Student: The target is a DUF2087 domain-containing protein from Cystobacterineae: MEPTVPTVSEKLSRYLDAEGRLKGWPSKRSDQLQALDYLAARLPAGVEWSERELNELLKSLHTFGDWALLRRDLYDARLLDRSLDGRRYWKVPRA

The starting antibody Fv, numbered sequentially along each chain, is: VH: QVQLVQSGAEVKKPGASVKVSCKASGYTSPFDLIHWVRQAPGQGLEWMGYILLSKGKTKYNEKFKGKATMTSDTSASTAYMELSSLRSDDTAVYYCARFNPPLGVMAYWGQGTTVTVSS VL: DIVMTQSPSTLSASVGDRVTITCKASQSISYELAWYQQKPGKAPKLLISDASRLHSGVPSRFSGSGSGTEFTLTISSLQPDDFATYFCQQLYYVPYTFGQGTKLEIK

Predicted structure:
Amino acid sequence: MEPTVPTVSEKLSRYLDAEGRLKGWPSKRSDQLQALDYLAARLPAGVEWSERELNELLKSLHTFGDWALLRRDLYDARLLDRSLDGRRYWKVPRA
Amino acid sequence: QVQLVQSGAEVKKPGASVKVSCKASGYTSPFDLIHWVRQAPGQGLEWMGYILLSKGKTKYNEKFKGKATMTSDTSASTAYMELSSLRSDDTAVYYCARFNPPLGVMAYWGQGTTVTVSS
Amino acid sequence: DIVMTQSPSTLSASVGDRVTITCKASQSISYELAWYQQKPGKAPKLLISDASRLHSGVPSRFSGSGSGTEFTLTISSLQPDDFATYFCQQLYYVPYTFGQGTKLEIK
Repeated sequence: MEPTVPTVSEKLSRYLDAEGRLKGWPSKRSDQLQALDYLAARLPAGVEWSERELNELLKSLHTFGDWALLRRDLYDARLLDRSLDGRRYWKVPRA
Repeated sequence: QVQLVQSGAEVKKPGASVKVSCKASGYTSPFDLIHWVRQAPGQGLEWMGYILLSKGKTKYNEKFKGKATMTSDTSASTAYMELSSLRSDDTAVYYCARFNPPLGVMAYWGQGTTVTVSS
Repeated sequence: DIVMTQSPSTLSASVGDRVTITCKASQSISYELAWYQQKPGKAPKLLISDASRLHSGVPSRFSGSGSGTEFTLTISSLQPDDFATYFCQQLYYVPYTFGQGTKLEIK
């Protein structure tokens, strides 16, 4: 038997404000991964960002003031990539 | 609140070019993308690409590279799309649409610009 | 390119009916799907984002579901204003392709 997995928006609804920003960070890792997928979906494909630009974009996607956590976790989850010197960031192309 | 107003209809001959404008008004952010979508008469929707209005960074659907050129004027909150070497099969309605990252979708659309290419 | 296939191409129904439109992706797009309504001569209007998230101002008779490769748009009680063409669009990766459309005709 394979369990039915709820959509990200169903699991995330309690963590989103009316404008679609994350208003809290989930405690469960599985919920955190869904939140990271949600954030990655909001990153434009094919655009390179400086760290400062990416931080400002991430600030626009959440309300709890921890863009550094989000940037690190996106990178660790392989949803965001960066240059070796950390000066440029981009969304990992999917498939 | 957010409005996208596009330039008026154009009638062009084959071989000419046309530049369509899309002015954003109301609340905007420096991360807003303007997407371009075309719809040939009686047909579905085709995504053409986007431009990051604040910085002019672009992403094109490969199908339209060489045909379409997207630019922006950040101070005027206006995106442009130029179509070159027009042929009759470029006849379509061209829409701009605003994608803002928190919404995650093309929520606001311009009224469309009809481009007719005929001899 | 991710191909989005809608079914049916045309659907006829009566006021009050429950109708369902299906959109199938050629590969998984997770939940990154939007539904639009388009009336003749007008721009598309957003109904649903993220497969199931109802856009502000859209009547609650509209709902969306699905993830992965199969998605549905449901109108629980069809109204005369719902006569239109409906499109899905994937926003998973570029090019952000649309389905071919479903024309909903009111009997």

Tutor: Every complex here is a model, so the binding outcomes drawn from them are predictions, not measurements.

Student: What does heavy Y50N do?

Tutor: It is predicted to be neutral, so the starting design stays. Heavy Tyr50 rests against target Val47 and hydrogen-bonds to the backbone of target Ala45. The shorter asparagine makes no steady contact, and the contacts don't explain why that loss is tolerated.

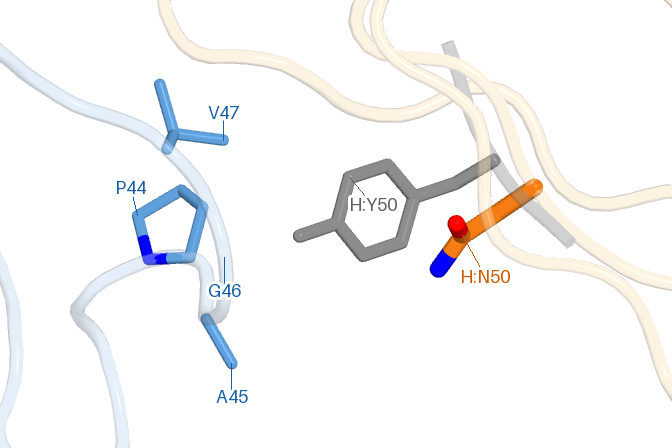
Heavy Y50N, with the old side chain in gray, the new one in orange, and target Pro44, Ala45, Gly46 and Val47 in blue. Only one of the repeated predictions is pictured each time, with dashes for its possible hydrogen bonds; a bond that most other predictions lack is treated as absent in the text.

Student: And light V94W?

Tutor: No real change is predicted, and it is not kept. Light Val94 only grazes target Ala45, and tryptophan, despite its size, finds no lasting partner.

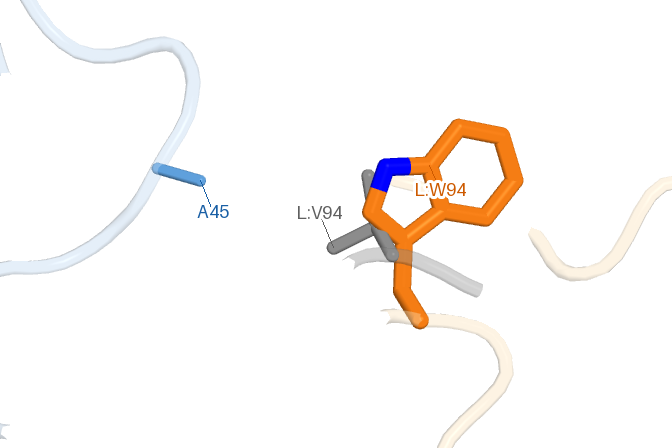
Light V94W beside target Ala45.

Student: How about heavy L103F?

Tutor: This too is predicted to be neutral and is left behind. Both residues hydrogen-bond to target Arg42 through their backbone. The ring adds contact with target Glu19, to no apparent benefit.

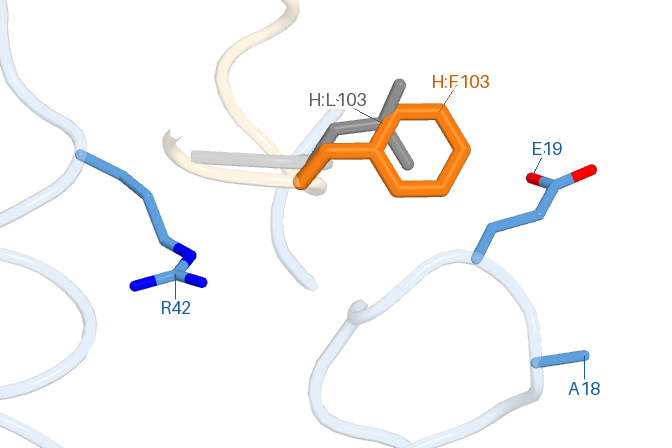
Heavy L103F with target Ala18, Glu19 and Arg42.

Student: What happens with light Y92E?

Tutor: It is predicted to bind worse. Light Tyr92 lies against target Arg94, whereas glutamate forms a salt bridge with it. A broad aromatic surface may suit this arginine better than a charge pair, which must compete with water.

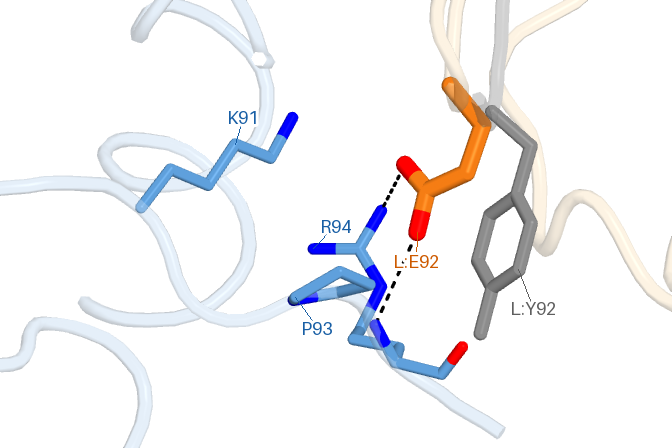
Light Y92E near target Lys91, Pro93 and Arg94.

Student: The next step is heavy G104P.

Tutor: That is a predicted loss. Heavy Gly104 just brushes target Arg42, while proline presses against it. Heavy Leu103 loses its backbone hydrogen bond to that arginine, and heavy Pro102 loses contact with target Leu61. Proline's bulk and restricted backbone probably disturb this loop, CDR-H3.

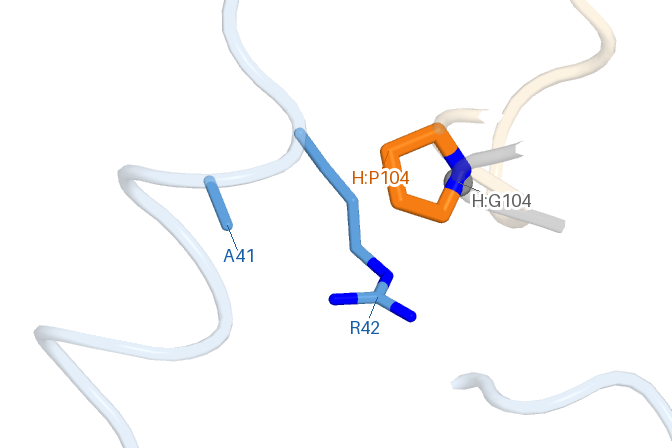
Heavy G104P with target Ala41 and Arg42.

Student: What about light R53I?

Tutor: It is predicted to be deleterious. Light Arg53 hydrogen-bonds to target Tyr38, though it sits near the like charge of target Arg42. The isoleucine variant cannot be placed reliably on the target, so the cause is uncertain.

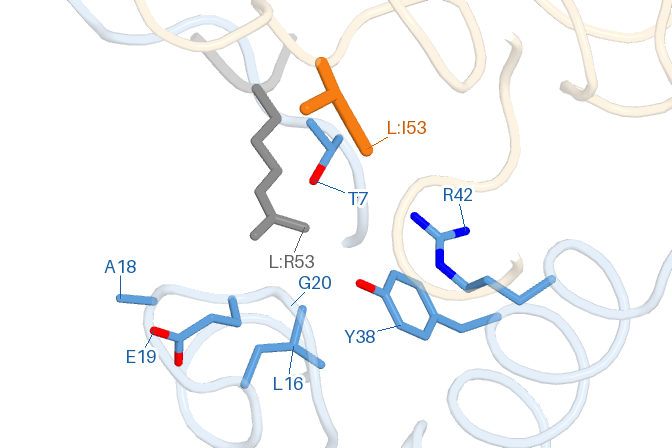
Light R53I with target residues including Tyr38 and Arg42.

Student: And heavy P102E?

Tutor: The predicted loss is large. Heavy Pro102 touches target Leu61, and its backbone hydrogen-bonds to target Arg42. With glutamate, no dependable arrangement emerges. Perhaps a negative charge is unwelcome beside the target's nonpolar Leu61 and acidic Glu19.

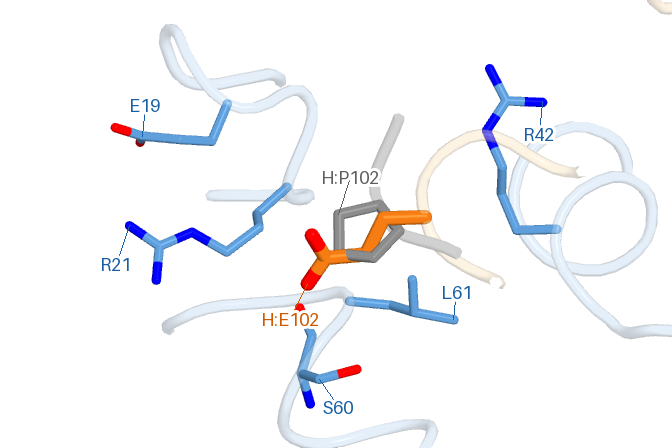
Heavy P102E with target Glu19, Arg21, Arg42 and Leu61.

Student: How does heavy G104E fare?

Tutor: It is predicted to bind far worse. Glutamate might seem a natural partner for target Arg42, which the glycine skims, but the modeled complex is too uncertain to show any pairing. Taken with proline, this suggests a need for glycine's small size or flexibility.

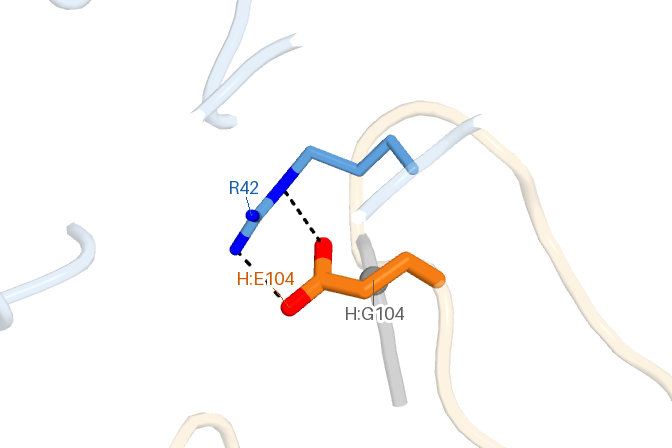
Heavy G104E beside target Arg42.

Student: What does heavy L52V change?

Tutor: Predicted binding is about the same, so the start remains the best design so far. Valine, like leucine, sits against target Trp49, and nearby heavy Lys57 gains a salt bridge to target Glu53. Either branched nonpolar side chain seems adequate.

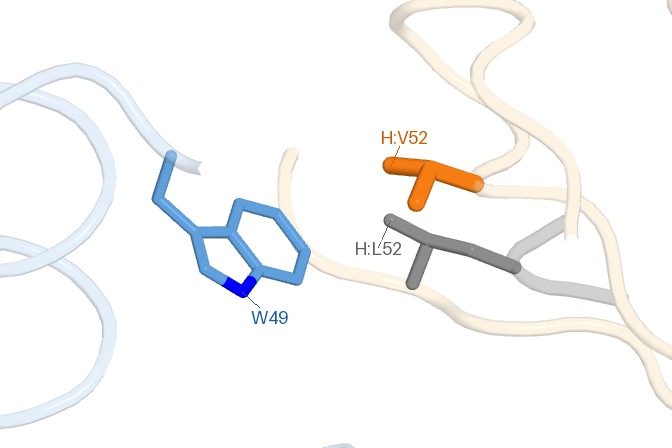
Heavy L52V next to target Trp49.

Student: And heavy P102L?

Tutor: This mutation is predicted to be beneficial and gives the best design so far. Leucine keeps proline's backbone hydrogen bond to target Arg42 and contact with target Leu61, and also reaches target Glu19 and Arg21. It plausibly covers more surface without bringing a charge, as glutamate would.

Elsewhere, heavy Lys57 gains a salt bridge to target Glu53, while light Glu32 loses one to target Arg94. Hydrogen bonds from heavy Leu103 to target Arg42 and from light Arg53 to target Tyr38 also disappear, so neither looks essential.

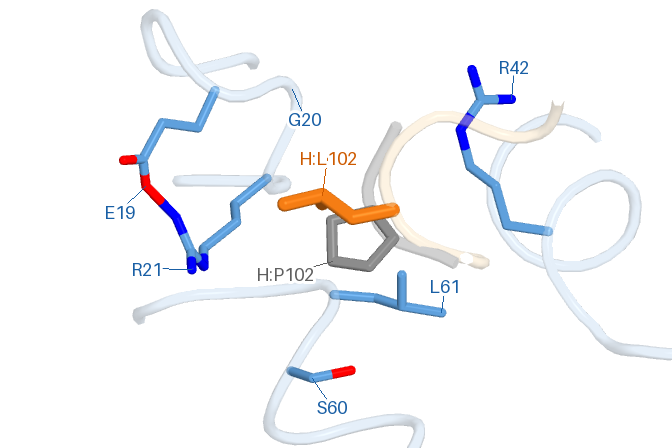
Heavy P102L with target Glu19, Arg21, Arg42 and Leu61.

Student: With heavy Leu102 carried forward, what does heavy F31W do?

Tutor: It is predicted to bind worse. Heavy Phe31 lies against target Glu56, Leu57 and Ser60. Tryptophan gives up Ser60 and reaches target Trp49 and Glu53. The larger ring may fit less comfortably along this helix, though the contacts alone don't explain the loss.

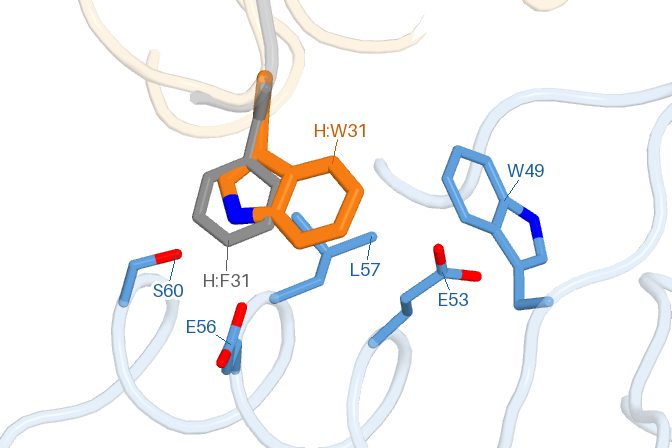
Heavy F31W with target Trp49, Glu53, Glu56, Leu57 and Ser60.

Student: How about light Y93T?

Tutor: That is a predicted gain, and it joins heavy P102L in the best design so far. Light Tyr93 contacts target Ala45, Lys91 and Pro93 and hydrogen-bonds to that lysine's backbone, whereas threonine merely grazes target Arg94. Among the shifts elsewhere, heavy Phe31 and Tyr50 now meet target Pro44, and heavy Phe31 reaches target Trp49. Removing the bulky ring may let the heavy chain settle better.

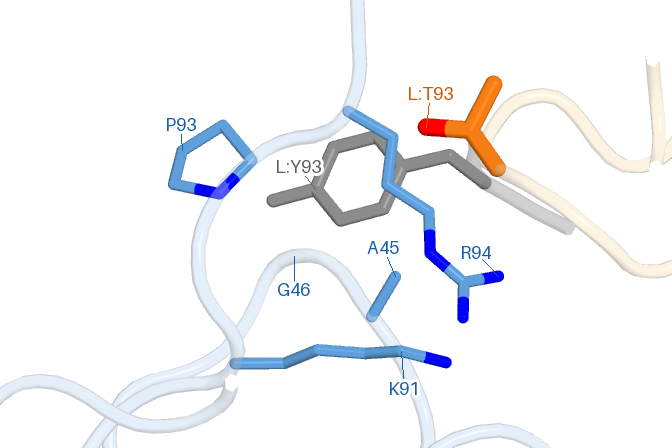
Light Y93T with target Ala45, Lys91, Pro93 and Arg94.

Student: On top of those two mutations, what about heavy P30I?

Tutor: It is predicted to be deleterious. Both residues touch target Glu56, so the contacts offer no explanation. Proline's rigidity may help shape CDR-H1.

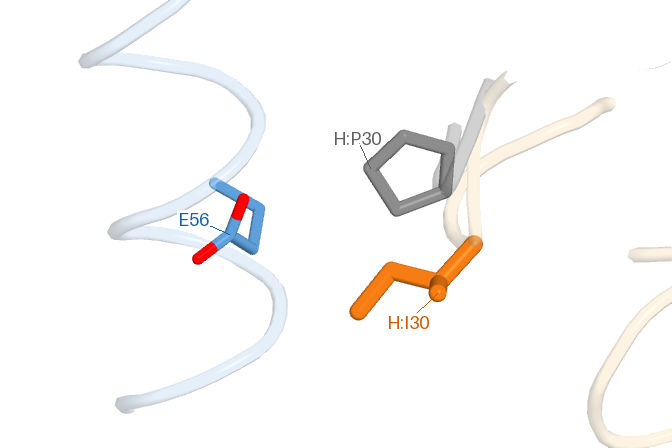
Heavy P30I beside target Glu56.

Student: And light D50N?

Tutor: This step brings a large predicted loss. Light Asp50 forms a salt bridge with target Arg42, while the similarly sized but uncharged asparagine offers only a hydrogen bond. Heavy Phe31 and Tyr50 also slip off target Pro44. The negative charge probably matters, especially with positive light Arg53 near that same target arginine.

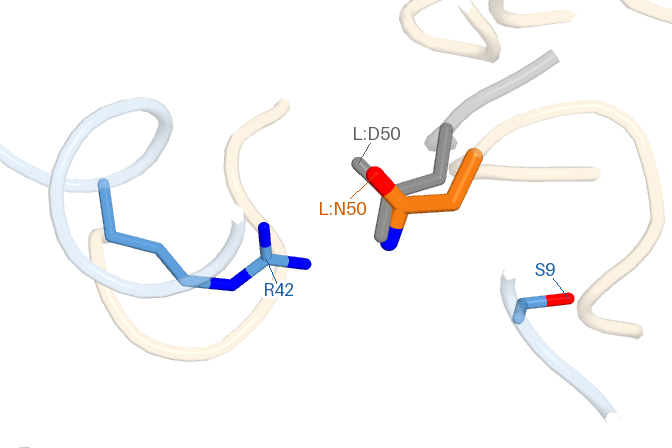
Light D50N with target Ser9 and Arg42.

Student: What comes of heavy P101D?

Tutor: It is predicted to bind much worse. Aspartate, like proline, sits against target Leu57, but heavy Phe31 and Phe99 lose touch with target Pro44. Putting a charge against a nonpolar side chain is likely costly, and the loop may also miss proline's stiffness.

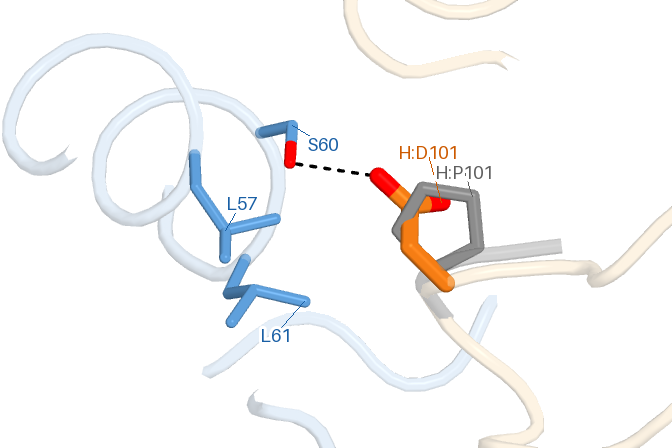
Heavy P101D with target Leu57, Ser60 and Leu61.

Student: How does light V94M do?

Tutor: A loss is predicted. In the best design so far, light Val94 nestles against target Ala45, which methionine hardly meets. Heavy Phe31 and Tyr50 leave target Pro44, and heavy Lys57 loses its hydrogen bond to the backbone of target Glu48. Tryptophan is tolerated here in the starting design, so valine may matter only once it sits closer to the target.

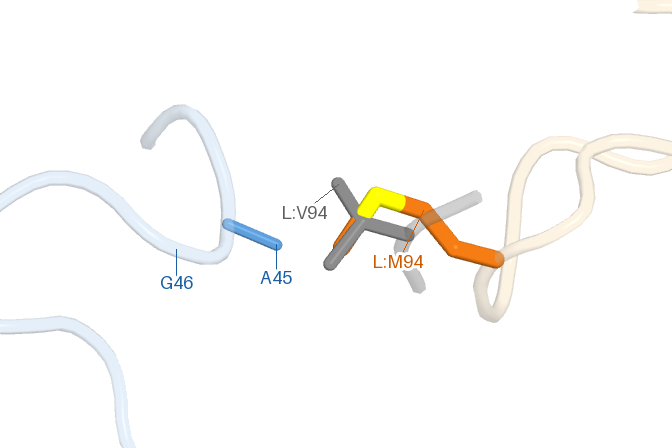
Light V94M near target Ala45 and Gly46.

Student: And heavy G104E, now alongside heavy Leu102 and light Thr93?

Tutor: It is again predicted to be strongly deleterious. The glycine still only brushes target Arg42, and the glutamate variant again has no trustworthy placement. The apparent preference for glycine survives the change in its loop.

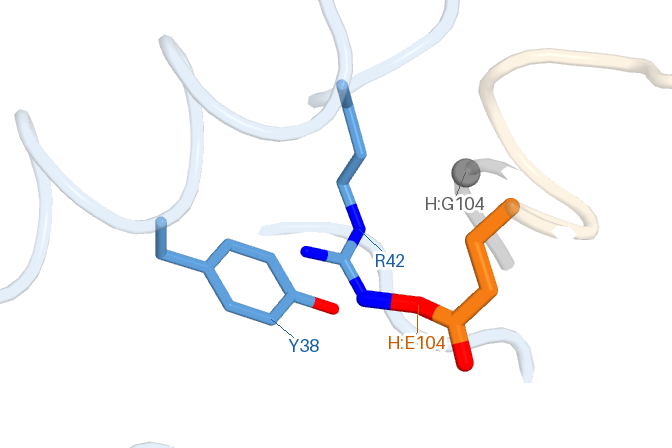
Heavy G104E with target Tyr38 and Arg42.

Student: Which design comes out best overall?

Tutor: The one carrying heavy P102L/light Y93T. It is predicted to bind far better than the start, and its interface is modeled with confidence. Its sequence is: VH: QVQLVQSGAEVKKPGASVKVSCKASGYTSPFDLIHWVRQAPGQGLEWMGYILLSKGKTKYNEKFKGKATMTSDTSASTAYMELSSLRSDDTAVYYCARFNPLLGVMAYWGQGTTVTVSS VL: DIVMTQSPSTLSASVGDRVTITCKASQSISYELAWYQQKPGKAPKLLISDASRLHSGVPSRFSGSGSGTEFTLTISSLQPDDFATYFCQQLYTVPYTFGQGTKLEIK

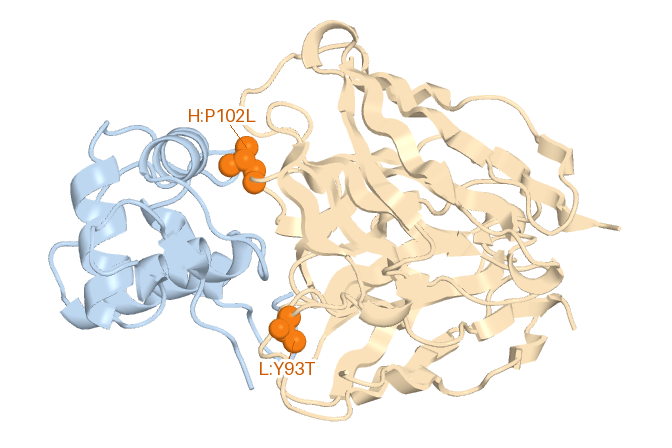
The whole final complex, with the target in pale blue, the binder in pale orange, and heavy P102L/light Y93T as orange spheres.

Student: So what does this target want from a binder?

Tutor: Around target Arg42, the predictions favor a negative charge at light 50, glycine at heavy 104, and leucine at heavy 102, whose backbone holds the arginine while its side chain spans target Glu19, Arg21 and Leu61.

They also favor aromatic and nonpolar cover for target Pro44, Trp49 and Leu57, supplied by heavy Phe31, Leu33, Tyr50, Leu52, Phe99 and Pro101, although heavy 50 and 52 tolerate the smaller residues tried in the starting design. In the light chain, they prefer an aromatic residue at 92 against target Arg94, a small one at 93, and compact valine at 94 against target Ala45.

They argue against acidic residues at heavy 101, 102 and 104 or light 92, against neutralizing light Asp50 or enlarging heavy Phe31, and against isoleucine in place of heavy Pro30 or light Arg53. An added contact or salt bridge does not by itself mean better predicted binding.